# Recognizing an acidic, partly nonpolar surface on a DUF1877 protein

A surface that mixes carboxylates with nonpolar side chains poses a problem: a binder must cover the greasy parts without depriving the charged ones of water or hydrogen-bond partners. The target here, a DUF1877 domain-containing protein from Archangiaceae, sets Ile39, Met62, Phe68, Ile74 and Phe142 among Glu40, Glu64 and Glu70.

Target sequence: MQITTWFIAKEDEAEAIASIVTTEEHAPEEWTFIEFPLIEMELMALSAALRGTESVSGQSTMEEPLVFDEEGLIVARVVDSFIRALAQITTESEPALADAWAEKMDRDHQEPEQLREYLSQLAGFARQAIERRSPVLSLVTF

Starting binder sequence: SDEERIEELKAILNRIIEILEEMKRSGELTEEQERLLNEARFWIMFLERWLRKLDPEERKRKIRKMLEKFKRKLEEVEKESQ

Predicted starting complex, target first:
Amino acid sequence: MQITTWFIAKEDEAEAIASIVTTEEHAPEEWTFIEFPLIEMELMALSAALRGTESVSGQSTMEEPLVFDEEGLIVARVVDSFIRALAQITTESEPALADAWAEKMDRDHQEPEQLREYLSQLAGFARQAIERRSPVLSLVTF
Amino acid sequence: SDEERIEELKAILNRIIEILEEMKRSGELTEEQERLLNEARFWIMFLERWLRKLDPEERKRKIRKMLEKFKRKLEEVEKESQ
């Protein structure tokens, strides 16, 4: 299963974050992070649902990588506007957003309840990053 | 040229995607195949833009290594599809 990990971290910490994978240790306690089994296409679908657009655009949820290698390790900043949109999710908006998100995804196995849970987790994380005035960095491994 | 190698890499990635999508339509992919499909789709979206940001020597090295990796992956996928 492909895992995505988001960190509340500065861009100059990207190399240190990448080294977590190469040392195979747990994430250092100095970072607040969240792990989830969502891939970029699913996150792009969520971004489209948040913007209210009918189709998933080719627009990434990540900036150009701070670290990437041919083995499939990527560390990149999550687009700030996506973080701001996630932070606006409320308990009241979650059901409609989950339905819109499910409609835009190409995966049949996602239950609406699970999607709502992801929305709550991502929204909380986004709000925390904004509160700390910090970027969010994404670590993706294939 | 780097441009020719990037086009070759894109062609390989697109071929991997084509084969894996066909396999998915006729059955389920293994977890490894699903990861490769996701990876190939990811690189098709971003690879050229990201490579052009590198200095020329690092770009050549990266292109070479990615070509080696994905040529190997394409051979594996072609074998699995038979």

The binder is an 82-residue miniprotein that meets the target mainly through its second and third helices. All structures and binding outcomes here come from computation, and none from measurement. Each variant carries replacements in the reference, the best binder so far, and is compared with it.

## The face of helix 2

The first variant, E39F, replaces a glutamate that rests against the target's Phe142. It is predicted to bind far worse. The new ring touches target Gly72 as well as Phe142, but binder Trp43 loses target Ile74, so the ring may disturb neighboring packing.

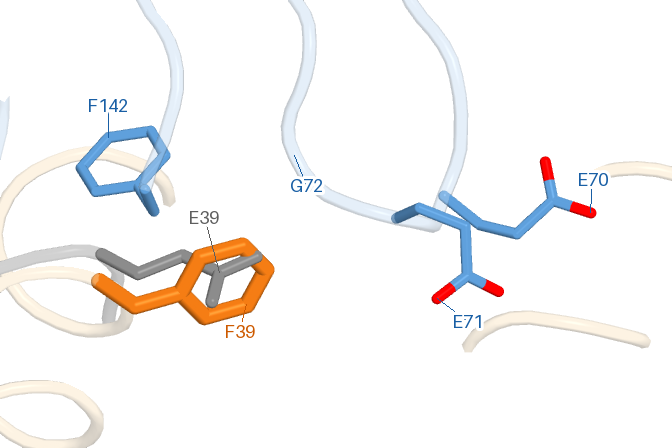
E39F near target Gly72 and Phe142, with the old side chain gray, the new one orange and target residues blue. The close-ups each come from a single predicted structure, whose polar contacts are dashed; the text goes by what most predictions agree on, which may be fewer bonds.

E39F next comes with F42Y and W50F. Besides the Glu39 contact, this alters Phe42, which lies on target Glu40, Met62, Ile74 and Phe142, and Trp50, which covers target Glu64, Pro65, Phe68 and Ile74. The result is a large predicted loss. No reliable bound arrangement emerges, so contacts cannot explain it.

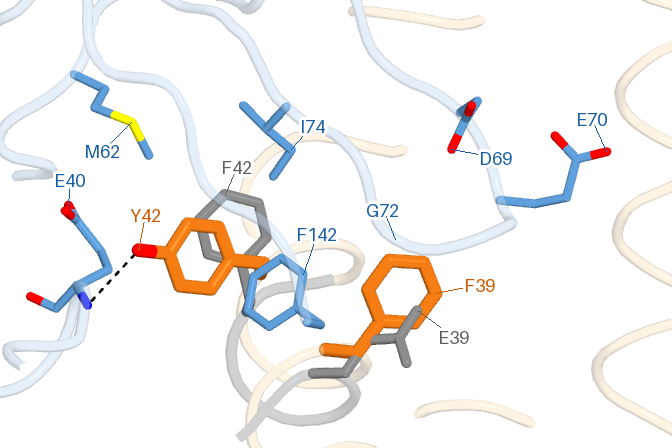
F42Y and E39F near target Glu40, Met62, Ile74 and Phe142.

Another variant combines R35E, F46D, R49M and M66E. In the binder, Arg35 grazes target Met1 and Phe142, Phe46 lies against target Glu40 and Ser60, Arg49 has no stable partner, and Met66 meets target Glu70. The set is expected to hurt greatly. Its placement is uncertain, though adding carboxylates and removing arginines plausibly brings repulsion from this acidic surface.

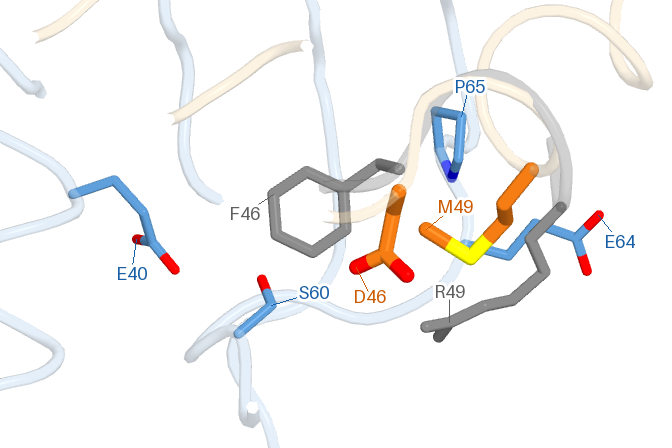
F46D and R49M near target Glu40, Ser60 and Glu64.

E31R, F42L, M66Y and K69F together alter the Phe42 and Met66 contacts and two hydrogen bonds to the target backbone, from Glu31 to Met1 and from Lys69 to Glu70. This variant is predicted to bind far worse. Without a dependable model of the complex, no single replacement can be blamed.

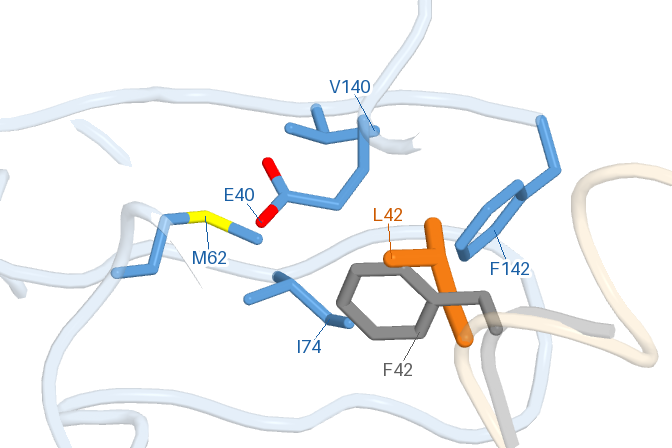
F42L near target Met62, Ile74 and Phe142.

## Around the target's Phe68

M66F changes only the helix 3 methionine that leans on target Glu70. It brings a large predicted gain and becomes the reference. The phenylalanine spans target Phe68, Asp69 and Glu70, while binder Leu47 and Leu51 also come to touch Phe68. A broad, rigid ring probably completes a nonpolar cluster around that target side chain.

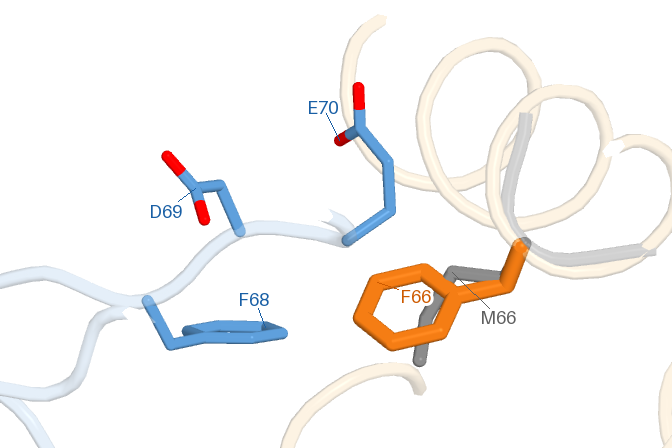
M66F beside target Phe68, Asp69 and Glu70.

L54R replaces a loop leucine that also touches target Phe68. Predicted binding is essentially unchanged, and the reference stands. The arginine keeps that contact and forms a salt bridge with target Glu64, but an exposed ion pair may barely repay the water it displaces.

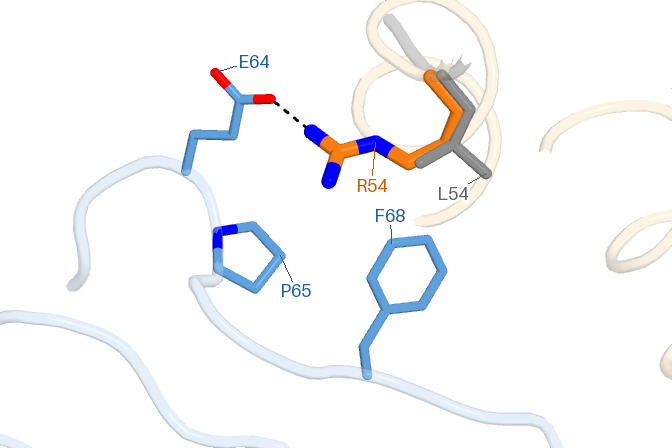
L54R near target Glu64, Pro65 and Phe68.

## Between the target's Glu40 and Phe142

F42Q removes the ring lying among target Glu40, Met62, Ile74 and Phe142. The replacement is expected to hurt. Glutamine keeps the other partners but loses Met62, suggesting that a smaller, polar side chain fills this space less well.

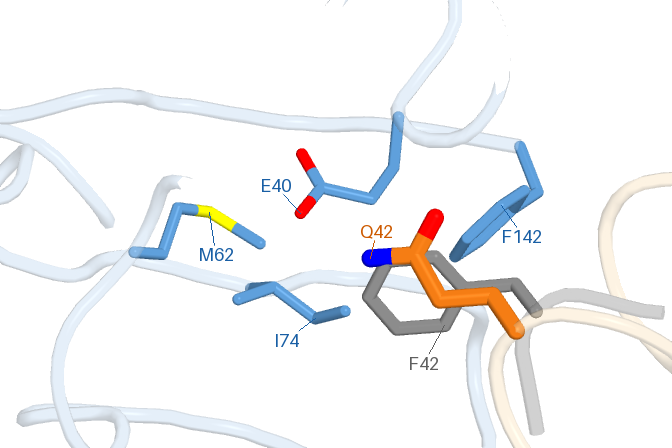
F42Q among target Glu40, Met62, Ile74 and Phe142.

E39R reverses the charge of the binder residue resting on target Phe142. A large predicted loss follows. The complex is too uncertain to show why, but an acidic target evidently does not favor positive charge everywhere.

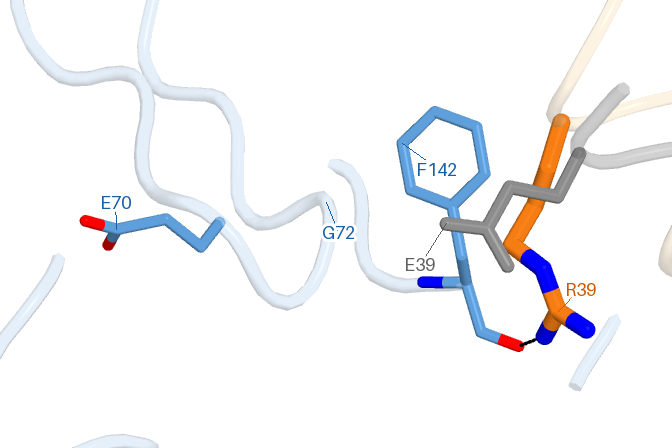
E39R near target Glu70, Gly72 and Phe142.

R35M replaces an arginine that only brushes target Met1 and Phe142. It is expected neither to help nor to hurt, and is not kept. Methionine just grazes target Gln2 and Phe142, consistent with a peripheral position.

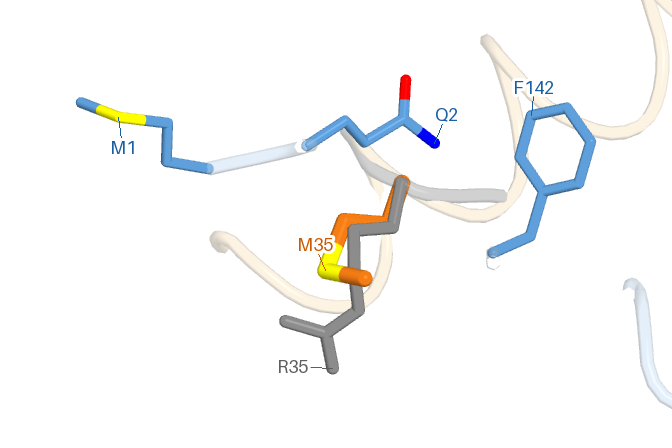
R35M near target Met1, Gln2 and Phe142.

F42Q returns with E31L and F46H, altering the Phe42 packing, Glu31's faint touch on target Met1, and Phe46's contact with target Glu40 and Ser60. The variant is predicted to bind far worse. Leu31 finds no lasting partner, Gln42 again misses target Met62, and His46 hardly reaches Ser60. Thinner packing at both ring positions may explain a loss greater than that of F42Q alone.

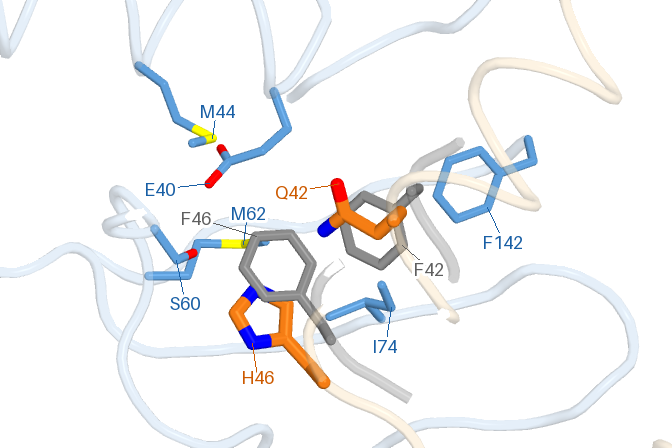
F42Q and F46H near target Glu40, Ser60, Met62 and Phe142.

## Across both contact helices

F46I, K65R, F66H and K69L replace Phe46, on target Glu40 and Ser60; Phe66, on target Phe68 through Glu70; and the lysines that touch Glu70 and bond to its backbone. Together they are expected to hurt severely. No trustworthy arrangement results, although changing both helices' contacts at once could plausibly unseat the binder.

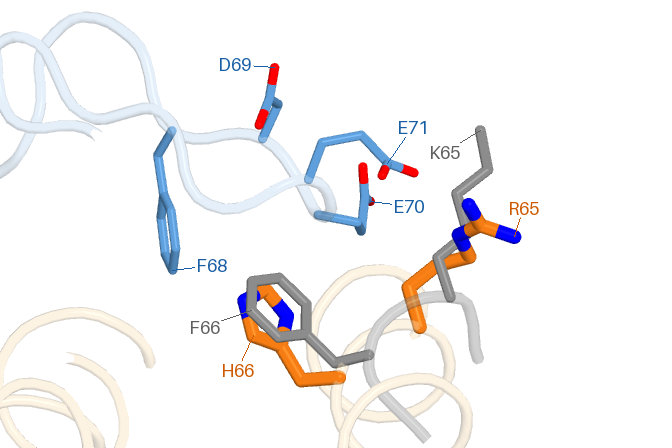
F66H and K65R near target Phe68, Asp69 and Glu70.

F42Y and F46Y add hydroxyls to the two rings beside target Glu40, while the accompanying L47G removes a side chain touching target Phe68. The combination is predicted to bind better and becomes the reference. Tyr42 hydrogen-bonds to the target's Glu40 backbone and extends its packing to Ile39 and Val140. Tyr46 bonds to target Glu40 and the Met62 backbone, and also packs against Met62 and Pro65. Gly47 scarcely touches Phe68. The tyrosines probably satisfy polar groups while preserving aromatic packing, though the three replacements share the credit.

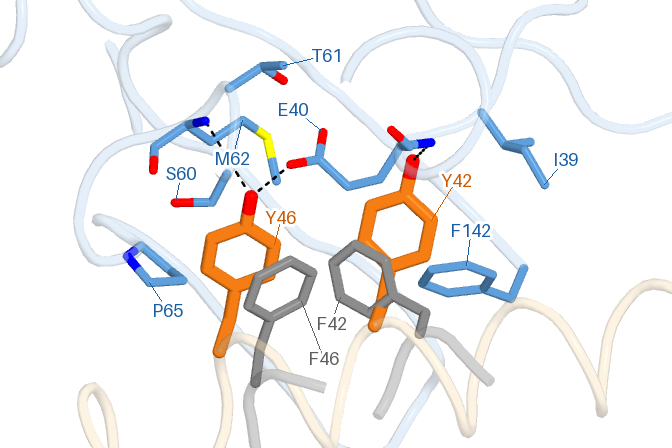
F42Y and F46Y near target Ile39, Glu40, Met62 and Pro65.

The next variant carries N38Q, Y42L, W50Y and K62R. Binder Asn38 touches target Ile39 and Phe142, Tyr42 makes the contacts just described, Trp50 covers target Pro65 and Phe68, and Lys62 pairs with target Glu70. The outcome is a predicted loss. Gln38 keeps its partners, Tyr50 adds target Val67, and Arg62 adds a bond to the target's Phe68 backbone. Leu42, however, gives up the backbone hydrogen bond and target Ile39, Met62 and Val140, which may outweigh those additions.

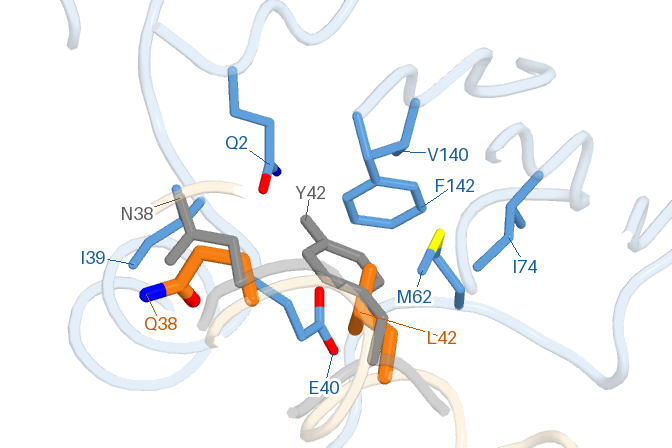
Y42L and N38Q near target Ile39, Glu40, Met62 and Phe142.

E39D, R49N, F66Y and K69M alter Glu39 on target Phe142, Arg49 on target Glu64, Phe66 on target Phe68 through Glu70, and Lys69's bond to the Glu70 backbone. The set is expected to hurt badly. Asp39 retains Phe142, and Asn49 and Tyr66 hydrogen-bond to Glu64 and Glu70 respectively. Yet Tyr66 leaves Phe68 and Asp69, and Met69 has no steady partner. The new bonds seem a poor exchange for helix 3's former hold.

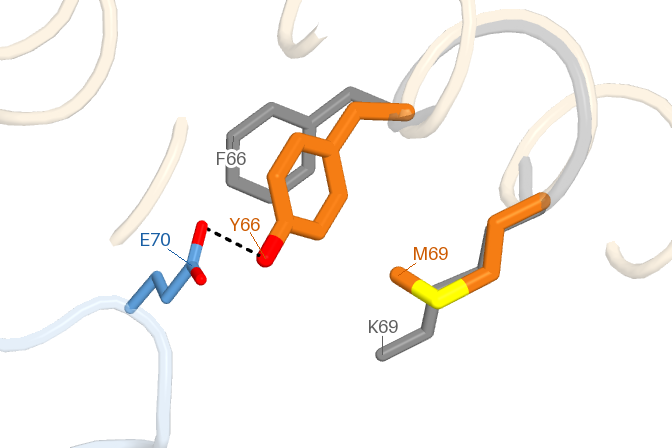
F66Y and K69M near target Glu70, with the old binder laid onto the new pose.

## The flanks of the aromatic patch

E39F, replacing the glutamate on target Phe142, is now tried in the current reference. Predicted binding hardly changes, and it is not kept. The ring reaches target Phe68, Glu70, Gly72 and Phe142, while binder Lys69 trades its Glu70 backbone bond for a salt bridge to target Glu71. These effects may cancel. The contrast with the first variant shows that a replacement's effect depends on its surroundings.

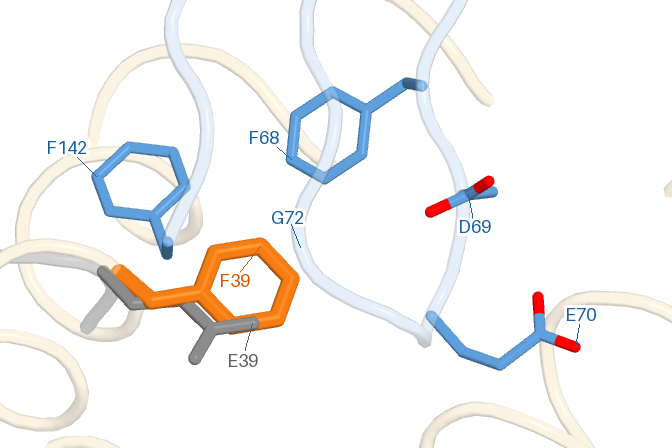
E39F near target Phe68, Glu70, Gly72 and Phe142.

R41N, W50F, D55S and K73E come together. Trp50 covers target Pro65 and Phe68, Arg41 skims target Met41, and Asp55 and Lys73 have no regular target contact. This variant is expected to help, and it becomes the reference. Phe50 adds target Val67 and the other new residues stay clear of the target, while binder Lys53 loses its salt bridge to target Glu64. The smaller ring may fit more snugly, but indirect effects of the other replacements cannot be excluded.

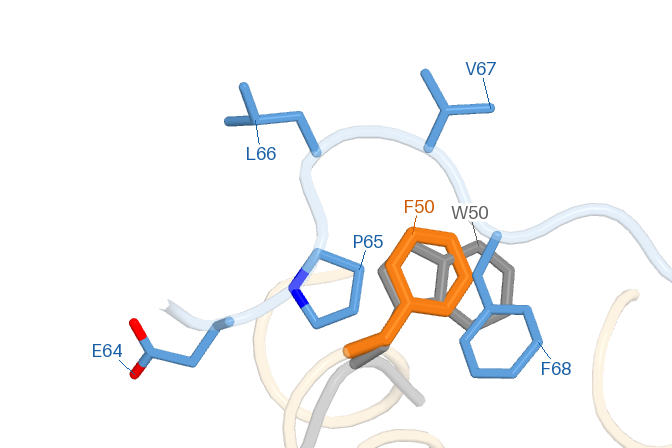
W50F beside target Pro65, Val67 and Phe68.

R35Q, E39M, K65N and K69N replace two residues on target Phe142 and two lysines that hold target Glu70. The variant is predicted to bind worse. Gln35 and Met39 still touch Phe142, but the asparagines preserve neither Lys65's salt bridge nor Lys69's backbone bond. They are probably too short, and lack the charge, to do the lysines' work.

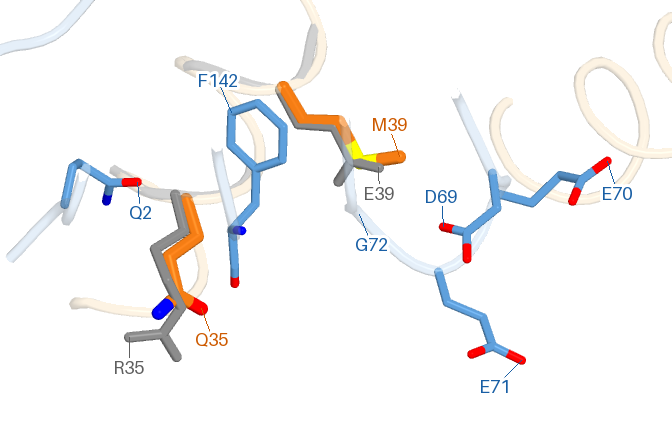
E39M and R35Q near target Gly72 and Phe142.

E31D, Y46F and F50L alter Glu31, which brushes target Met1; Tyr46, bonded to target Glu40 and Met62; and Phe50, on target Pro65, Val67 and Phe68. The predicted loss is large. Asp31 bonds to the Met1 backbone, but Phe46 cannot make the tyrosine's hydrogen bonds, Leu50 misses Val67, and binder Phe66 loses target Phe68. Both polar anchoring and nonpolar packing appear to suffer.

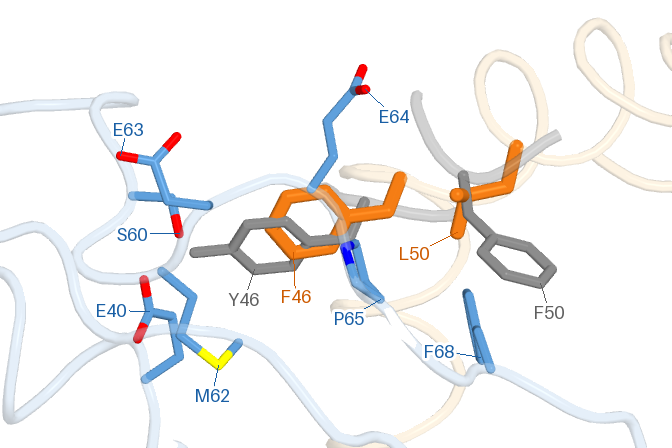
Y46F and F50L near target Glu40, Met62, Pro65 and Phe68.

## The assembled interface

The best design carries M66F; then F42Y, F46Y and L47G; then R41N, W50F, D55S and K73E. It is predicted to bind far better than the starting binder, with a confidently modelled interface.

Final binder sequence: SDEERIEELKAILNRIIEILEEMKRSGELTEEQERLLNEANYWIMYGERFLRKLSPEERKRKIRKFLEKFKRELEEVEKESQ

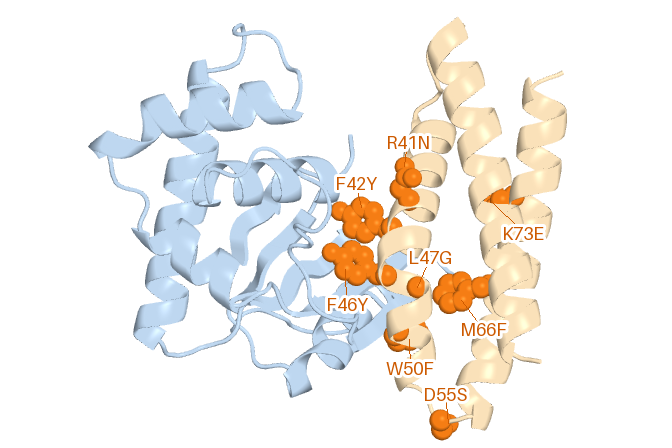
The final complex, with the target pale blue, the binder pale orange and side chains that differ from the start as orange spheres.

The predictions favor an aromatic center with polar groups placed where they find partners. The clearest preference is for phenylalanine at binder position 66, reaching the target's Phe68. Tyrosines at binder positions 42 and 46 combine packing with hydrogen bonds around target Glu40 and Met62, and phenylalanine at 50 covers target Pro65, Val67 and Phe68, although these three are favored only as parts of combinations. Binder Trp43 also rests on Phe68, while lysines at 62, 65 and 69 hold target Glu70.

Binder positions 35 and 54 tolerate the single replacements tried, whereas nothing tried at 39 improves on glutamate. The predictions argue against arginine at 39 and glutamine at 42. Less directly, they disfavor giving up the rings at 42, 46, 50 and 66, shortening the lysines at 65 and 69, and adding several acidic groups to the binding face.